A designed minibinder on a HicB family antitoxin: what each change does at the interface

The target is a HicB family antitoxin from unclassified Quinella, the antitoxin half of a type II toxin-antitoxin system; the sequence may be one domain of it. The binder is a designed protein of 82 residues. Structures and binding outcomes here all come from computation; none has been measured in a laboratory.

Target sequence: MKYVYPAIFRKDKEMKDTWCVEFPDVAGAATYGYSLYEALEMAEDALNGIMVMWEDFKAGKSNLPMNNRIVEPTPIEQVKAEPDEFSTSAFVTLIKADTDAYRKLYLNND

Starting binder sequence: MFEFSGGKRRVRGTILDSDGNEVPVTIFSSEPVVSEELLERVIEIVEEAVRQGNSRIVVVSLDDRQLFISYPNLTRIFVVIE

Here is the predicted structure of the unmutated complex.
Amino acid sequence: MKYVYPAIFRKDKEMKDTWCVEFPDVAGAATYGYSLYEALEMAEDALNGIMVMWEDFKAGKSNLPMNNRIVEPTPIEQVKAEPDEFSTSAFVTLIKADTDAYRKLYLNND
Amino acid sequence: MFEFSGGKRRVRGTILDSDGNEVPVTIFSSEPVVSEELLERVIEIVEEAVRQGNSRIVVVSLDDRQLFISYPNLTRIFVVIE
């Protein structure tokens, strides 16, 4: 399936060029990259990974417990992105996922 | 090795894989990490996940919370505590 979720990117105070990423609507989809480009790649991977697990759980293909912290995407204009105590700046962007494509790639790279 | 900084929502450190290589670990928590005991229990779970060598996201229950452990390309670990 295809998904679009907002993600908050926060630039780390301590690690050079490092961005931490979290998804307010997707439990467990947090990551970071050592560049903005890598953080975008890692965000897409994290979103795909969690959504694949959620899909398998909902379909009864997995016994892994999933909490109900995956909800409909919050409209991007309603997501507040402020630096936290570990970051100097923050912004919001949209991250796309395609779990059908991800499953094909995952089988080839596993 | 982890250094506890009380009341923080992000904790960083390293662990060793089965070959003795350092693997960076970042822990993201929805609530401030307020005890070394919680952190030690989380690290034990992460070390077991590393021994299993699974690059896919693993979910582990810890008390009333869930740990989402990611080990992409077996190079670094993300843990989200919900």
């Amino acid at each position: 399936m295809k998904y679009v979720y907002p993600a908050i990117f926060r630039k780390d105070k301590e690690m050079k060029d490092t961005w931490c990423v979290e998804f307010p609507d997707v439990a467990g989809a947090a990551t970071y990259g050592y560049s903005l480009y890598e953080a975008l790649e890692m965000a897409e991977d994290a979103l795909n990974g969690i959504m694949v697990m959620w899909e398998d759980f909902k379909a009864g293909k997995s016994n892994l417990p999933m909490n109900n912290r995956i909800v409909e995407p919050t409209p991007i204009e309603q997501v507040k992105a402020e630096p936290d105590e570990f970051s100097t700046s923050a912004f919001v962007t949209l991250i796309k996922a395609d779990t059908d494509a991800y499953r094909k790639l995952y089988l080839n790279n596993d | 090795m982890f250094e506890f900084s009380g009341g923080k929502r992000r904790v960083r450190g390293t662990i060793l894989d089965s070959d003795g290589n350092e693997v960076p670990v970042t822990i993201f928590s929805s609530e401030p990490v307020v005890s070394e005991e919680l952190l030690e229990r989380v690290i034990e779970i992460v070390e077991e996940a590393v021994r299993q060598g699974n690059s896919r996201i693993v979910v582990v229950s810890l008390d009333d919370r869930q740990l989402f452990i990611s080990y992409p390309n077996l190079t670094r670990i993300f843990v989200v505590i919900e």

The starting binder lays its strands and nearby loops across a mixed surface of the target. At one edge, binder Arg10 and Arg12 form salt bridges with target Asp12, and Arg10 also pairs with target Asp84 and lies against Phe86. In the middle, binder Phe28, Phe78 and Val80 cover the target stretch from Gly28 to Tyr32. Binder Ile57, Val59 and Phe68 meet the helix that carries target Gly49, Ile50 and Met53, with Phe68 also reaching Gly28 and Met66. Binder Arg76, in a loop, forms a salt bridge with target Glu38 and rests on Tyr32 and Tyr34. This design is the first running best.

The first trial makes the change V80S, in the binder's last strand. The modelled interaction gets weaker, and the starting design stays the running best. Val80 sits against target Gly28 and Ala30, a small, nonpolar patch. With serine the prediction settles on no reliable pose, so there are no new contacts to read. Serine is smaller and more polar, which may suit that patch less well in this design.

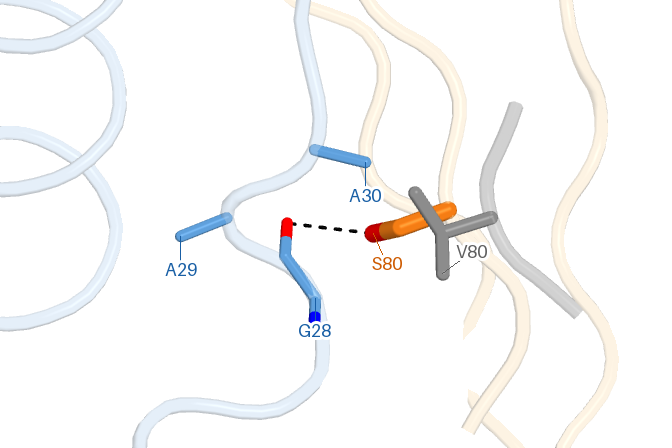
Close-up of V80S, with the old side chain in gray, the new one in orange and target residues Gly28, Ala29 and Ala30 in blue. These views use one predicted model apiece and draw its polar contacts as dashes; the description keeps to bonds found in a majority of the models.

The second trial is R12M, in the first strand. The modelled interface is about as good as before, so the change is not kept. Arg12 has a salt bridge with target Asp12 and touches Met15. Met12 gives up the salt bridge but keeps the contact with Met15, while the side chain of binder Arg76 gains a hydrogen bond to the backbone of target Tyr32. The retained nonpolar contact may help offset the lost charge pair.

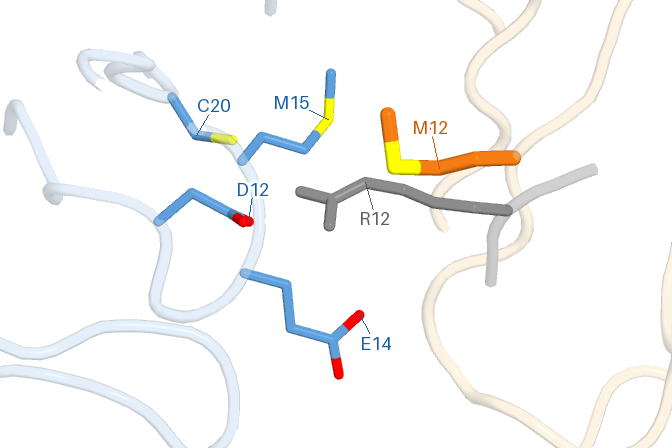
Close-up of R12M, with target residues Asp12, Glu14, Met15 and Cys20.

Next comes R76I, in the loop before the last strand. The modelled interaction weakens, and the running best stands. Arg76 reaches target Tyr32 and Tyr34 and pairs with the negative charge of Glu38. Isoleucine cannot form that salt bridge, a likely reason for the loss, and the model finds no dependable pose for it.

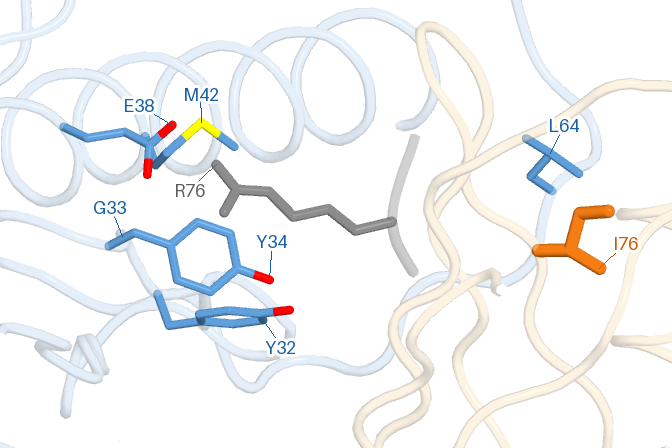
Close-up of R76I, the variant laid onto the earlier design's pose, with target residues Tyr32, Gly33, Tyr34, Glu38, Met42 and Leu64.

The fourth trial, R9F, puts an aromatic ring in the loop ahead of the first strand. The modelled interface deteriorates by a large margin, and the change is dropped. Arg9 has only a glancing contact with target Phe86, so little visible binding is at stake. No trustworthy pose emerges for Phe9, and the contacts do not explain so large a fall.

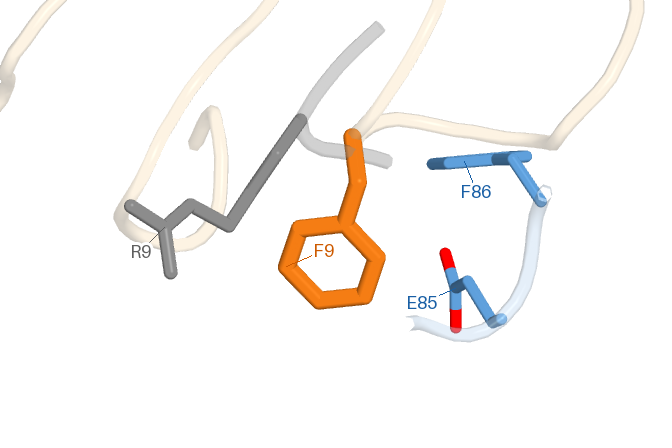
Close-up of R9F, the variant laid onto the earlier design's pose, with target residues Glu85 and Phe86.

In the fifth trial the change is F68H, in the fourth strand. The predicted interaction gets weaker, and phenylalanine stays. Phe68 fills a nonpolar site formed by target Gly28, Ile50 and Met66. Histidine is also aromatic but more polar, which probably suits these neighbors less. The model gives no firm placement for His68.

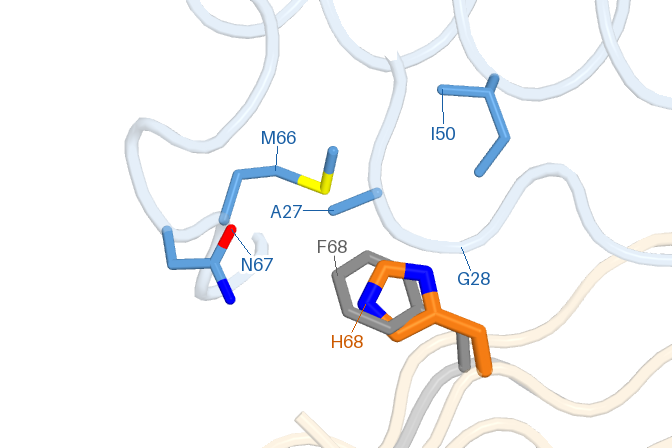
Close-up of F68H, with target residues Ala27, Gly28, Ile50, Met66 and Asn67.

The sixth trial is K8M, again in the loop before the first strand. The modelled interface deteriorates, leaving the running best unchanged. Lys8 lies against target Phe86. Methionine is similarly long and could in principle do the same, so the missing positive charge may matter, although Lys8 has no salt bridge in the model. The pose with Met8 is uncertain.

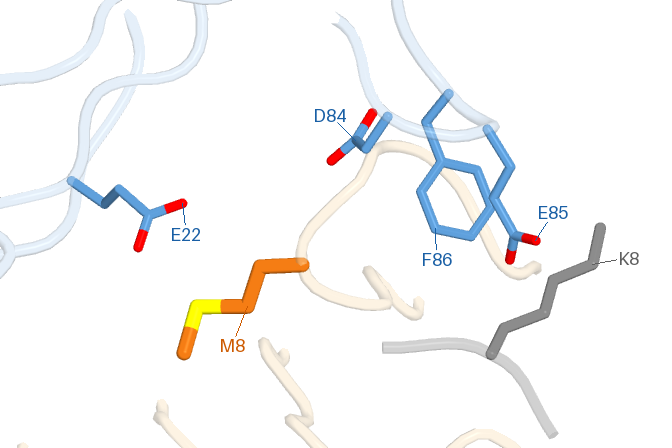
Close-up of K8M, the variant laid onto the earlier design's pose, with target residues Glu22, Asp84, Glu85 and Phe86.

Then N73R changes a loop residue. The computed interaction is weaker, and the change is not carried forward. Asn73 has no lasting contact with the target, and the variant yields no reliable pose to show where Arg73 would go. The contacts leave this result unexplained.

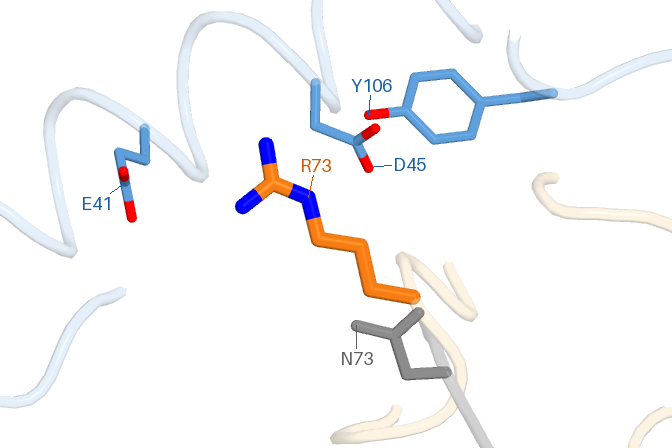
Close-up of N73R, with target residues Glu41, Asp45 and Tyr106.

The eighth trial, E82Q, removes a negative charge near the end of the last strand. The modelled interface stays level, and Glu82 is retained. Glu82 sits against target Ala27; Gln82 only lightly meets Ala27, Gly28 and Arg69. Elsewhere, binder Phe68 gains contact with target Arg69, while the side chain of Gln66 loses its hydrogen bond to the backbone of Pro65. These small gains and losses may roughly cancel.

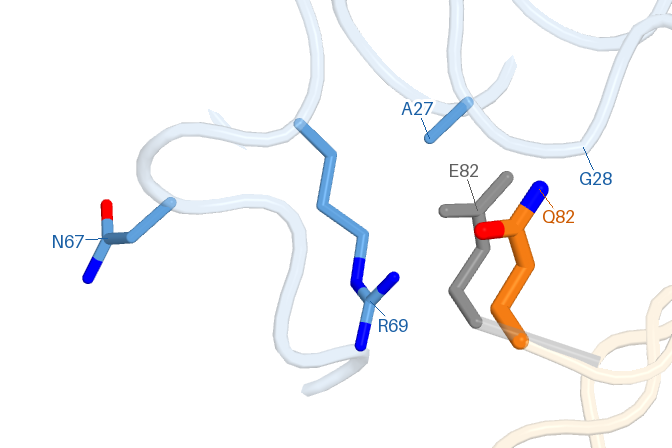
Close-up of E82Q, with target residues Ala27, Gly28, Asn67 and Arg69.

Position 68 returns in the ninth trial, with F68S. This time the modelled interaction gets far weaker, and the running best keeps Phe68. The side chain facing target Gly28, Ile50 and Met66 shrinks to a small, polar one, and no confident placement results. Losing most of the nonpolar surface is the probable cause.

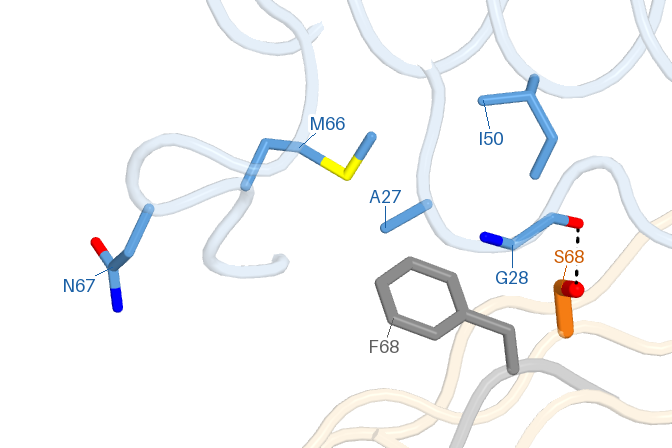
Close-up of F68S, with target residues Ala27, Gly28, Ile50, Met66 and Asn67.

R76M is the tenth trial. The predicted interface becomes much worse, and Arg76 stays. Methionine is long and flexible, so it keeps much of arginine's reach, but it has no charge to pair with target Glu38. That shortfall, shared with isoleucine, is the likeliest reason. Again the pose is unreliable, so contacts with Tyr32 and Tyr34 cannot be judged.

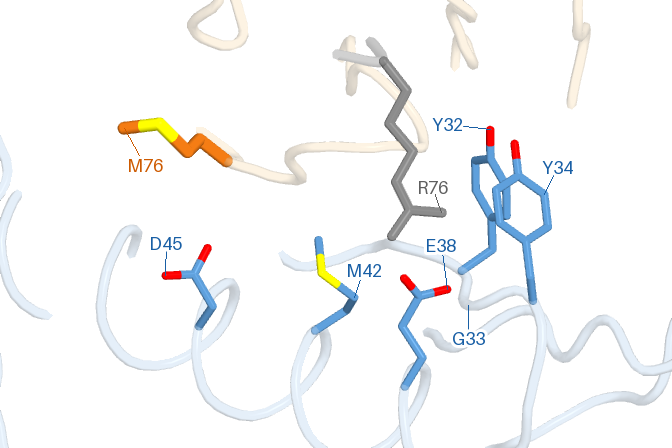
Close-up of R76M, the variant laid onto the earlier design's pose, with target residues Tyr32, Gly33, Tyr34, Glu38, Met42 and Asp45.

The next trial makes P24Q, in the second strand. The modelled interaction weakens, and the change is set aside. Pro24 makes only slight contact with target Tyr32 and Tyr34. Its rigid ring may matter more for holding the binder's own shape than for touching the target, but with no firm pose for Gln24 that remains a guess.

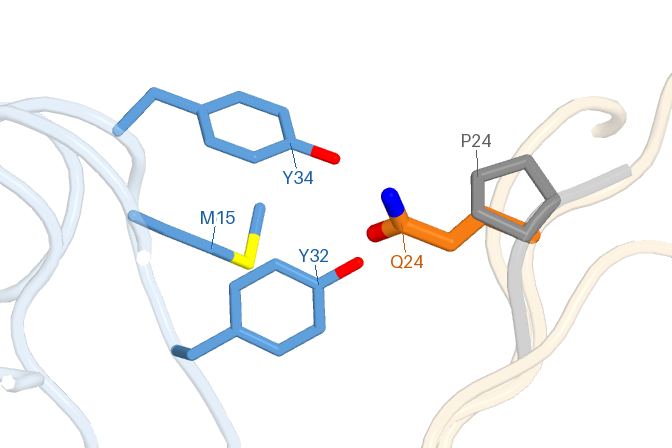
Close-up of P24Q, the variant laid onto the earlier design's pose, with target residues Met15, Tyr32 and Tyr34.

The twelfth trial is I57V, in the third strand. The modelled interface neither improves nor deteriorates appreciably, so isoleucine remains. Both side chains lie against target Gly49, Ile50 and Met53, as expected for two similar nonpolar residues. Some contacts elsewhere disappear: binder Phe28 with Ala30, Phe68 with Met66, and Glu82 with Ala27.

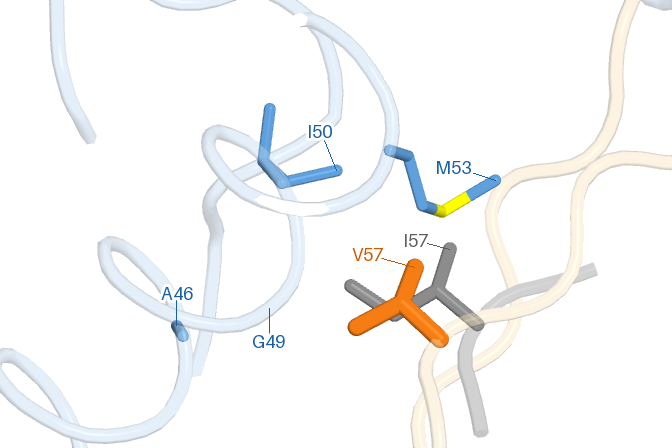
Close-up of I57V, with target residues Ala46, Gly49, Ile50 and Met53.

In the thirteenth trial, S70H changes the fourth strand. The modelled interaction gets far stronger, and this variant becomes the running best. Ser70 has no steady contact with the target. His70 forms hydrogen bonds with target Thr31 and Asp45 and also lies against Thr31, Met42, Asp45 and Ala46. Binder Phe78 gains Ala30, while Phe28 and Val80 lose it and Phe68 loses Met66. A larger side chain that is both polar and aromatic seems to suit this previously unused spot.

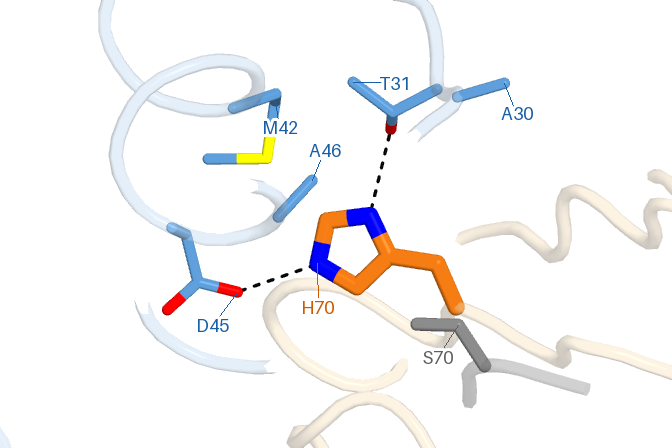
Close-up of S70H, with target residues Ala30, Thr31, Met42, Asp45 and Ala46.

From here every change is made with His70 in place. P72V, in the loop after it, is the next trial. The modelled interface deteriorates, and Pro72 stays. Proline and valine both rest on target Met42, so the direct contact survives, but His70 no longer packs against Asp45. Replacing rigid proline may disturb the neighboring histidine.

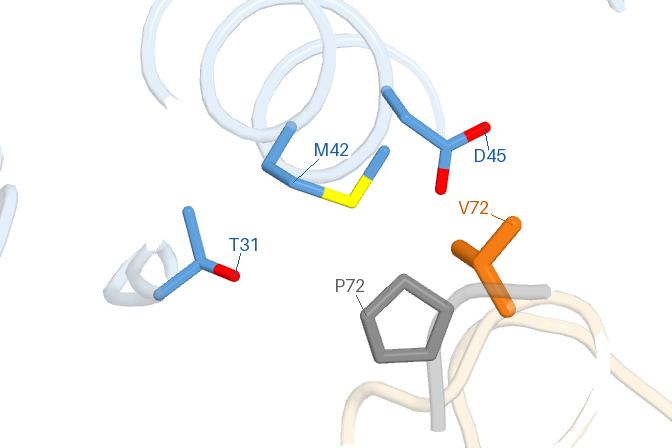
Close-up of P72V, with target residues Thr31, Met42 and Asp45.

The fifteenth trial is R76Y. The computed interaction is far weaker, and the running best is unchanged. Arg76 touches target Tyr32, Tyr34 and Glu38 and holds the salt bridge with Glu38. Tyrosine offers an aromatic ring but no positive charge, the same lack as isoleucine and methionine. The prediction does not place it dependably.

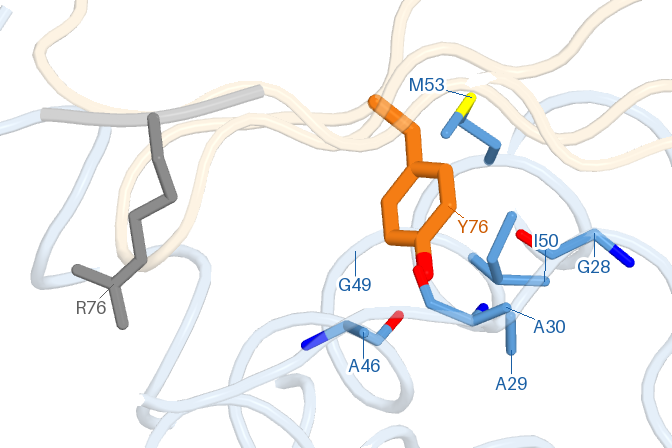
Close-up of R76Y, the variant laid onto the earlier design's pose, with target residues Gly28, Ala29, Ala30, Ala46, Gly49, Ile50 and Met53.

I77P follows, at the start of the last strand. The modelled interface gets worse, and Ile77 is kept. Ile77 only grazes target Tyr32; in the variant the binder adopts a different pose, where Pro77 grazes Gly49 instead. Proline fits poorly within most strands, which may contribute to the shift.

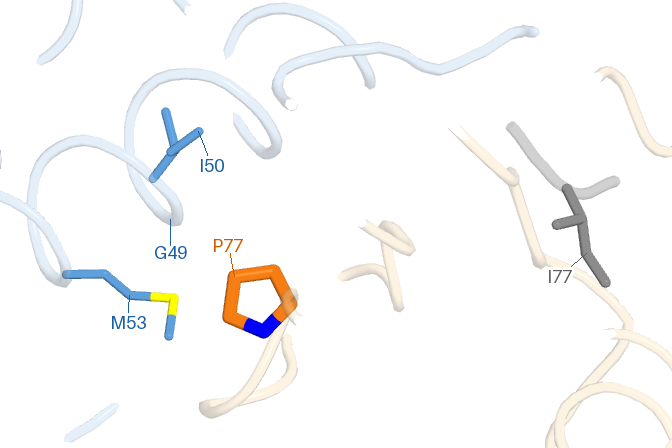
Close-up of I77P, the old binder laid onto the new pose, with target residues Gly49, Ile50 and Met53.

The seventeenth trial repeats V80S, now beside His70. The modelled interaction gets stronger, and Ser80 joins His70 in the running best. Valine and serine both make only light contact with target Gly28 and Ala30. Elsewhere, binder Gln66 gains a hydrogen bond with target Arg69, and Glu82 regains contact with Ala27. The same change did worse in the starting design, so its effect appears to depend on the surroundings; the contacts do not show why.

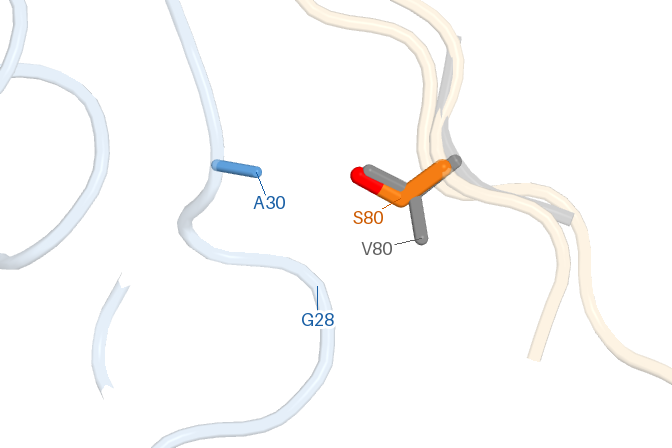
Close-up of V80S in the design carrying His70, with target residues Gly28 and Ala30.

T26I, in the second strand, is the next trial. The modelled interface deteriorates sharply, and Thr26 remains. Thr26 lightly touches target Tyr32, and Ile26 actually makes fuller contact with it, but the binder settles in a different pose. The bulkier nonpolar side chain may not fit the original arrangement, so more local contact does not mean a better interface.

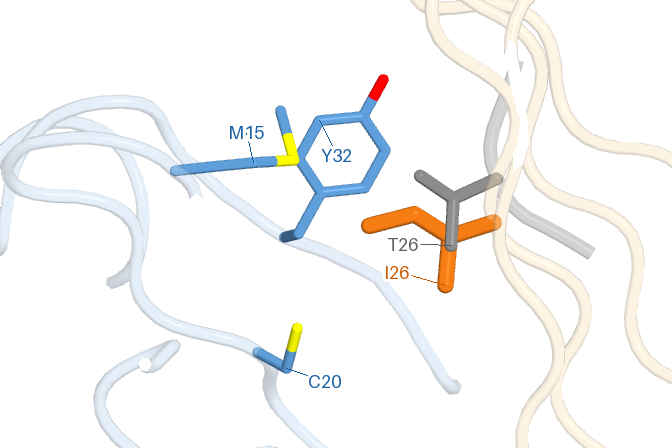
Close-up of T26I, with target residues Met15, Cys20 and Tyr32.

The nineteenth trial is F78A, in the last strand. The modelled interaction gets stronger, and Ala78 is carried forward with His70 and Ser80. Phe78 lies against target Ala30, Thr31 and Tyr32; Ala78 keeps Thr31 and Tyr32. Around it, binder Arg10 gains a salt bridge with Asp84, Thr26 a hydrogen bond with Tyr32, and Phe28 a contact with Cys20 in place of one with Phe86. The smaller side chain may let its neighbors settle closer to the target.

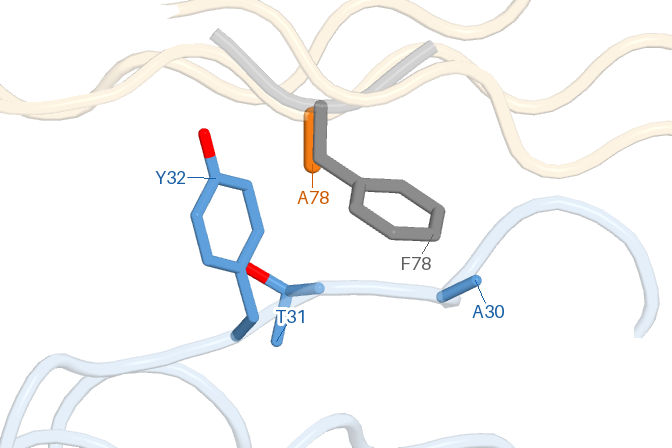
Close-up of F78A, with target residues Ala30, Thr31 and Tyr32.

That is the last trial, and its design is the overall best. It carries S70H + V80S + F78A, and its modelled interaction is far stronger than that of the starting design, with a confidently predicted interface.

Final binder sequence: MFEFSGGKRRVRGTILDSDGNEVPVTIFSSEPVVSEELLERVIEIVEEAVRQGNSRIVVVSLDDRQLFIHYPNLTRIAVSIE

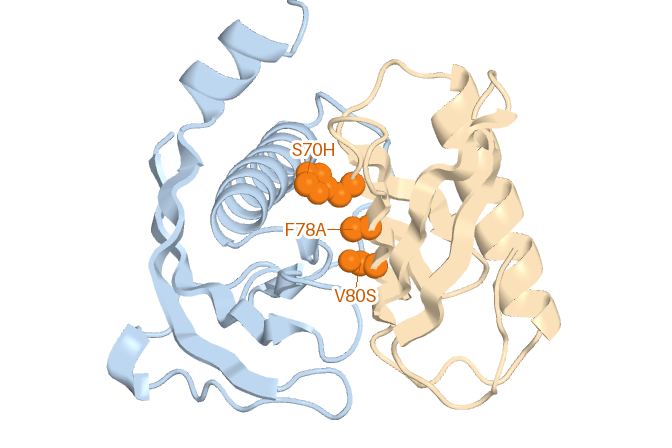
The whole final complex, with the target in pale blue, the binder in pale orange and the side chains that differ from the start as orange spheres.

For this target, the predictions favor a binder that matches a few distinct patches. Position 76 needs a positive charge facing Glu38: isoleucine, methionine and tyrosine all do worse than arginine. Position 68 needs a large nonpolar aromatic side chain against Gly28, Ile50 and Met66, since histidine loses ground and serine loses more. Position 57 needs a branched nonpolar residue against Gly49, Ile50 and Met53, and valine serves about as well as isoleucine.

Position 70 gives the largest predicted gain, with histidine bonding to Thr31 and Asp45 and resting on Met42 and Ala46. Near Gly28 to Tyr32, small side chains are favored at positions 78 and 80 once His70 is present; serine at 80 is not favored without it, and alanine at 78 was tried only with both His70 and Ser80 in place.

Some charges look replaceable: methionine at 12 and glutamine at 82 roughly hold level. Arg10, which pairs with Asp84 in the final model, was never varied, so its importance is untested. The predictions advise against removing the basic residues at 8 and 9, replacing the prolines at 24 and 72, or placing arginine at 73, isoleucine at 26 or proline at 77. Several of those positions scarcely touch the target, a reminder that a residue can matter to the modelled interface without a large contact of its own.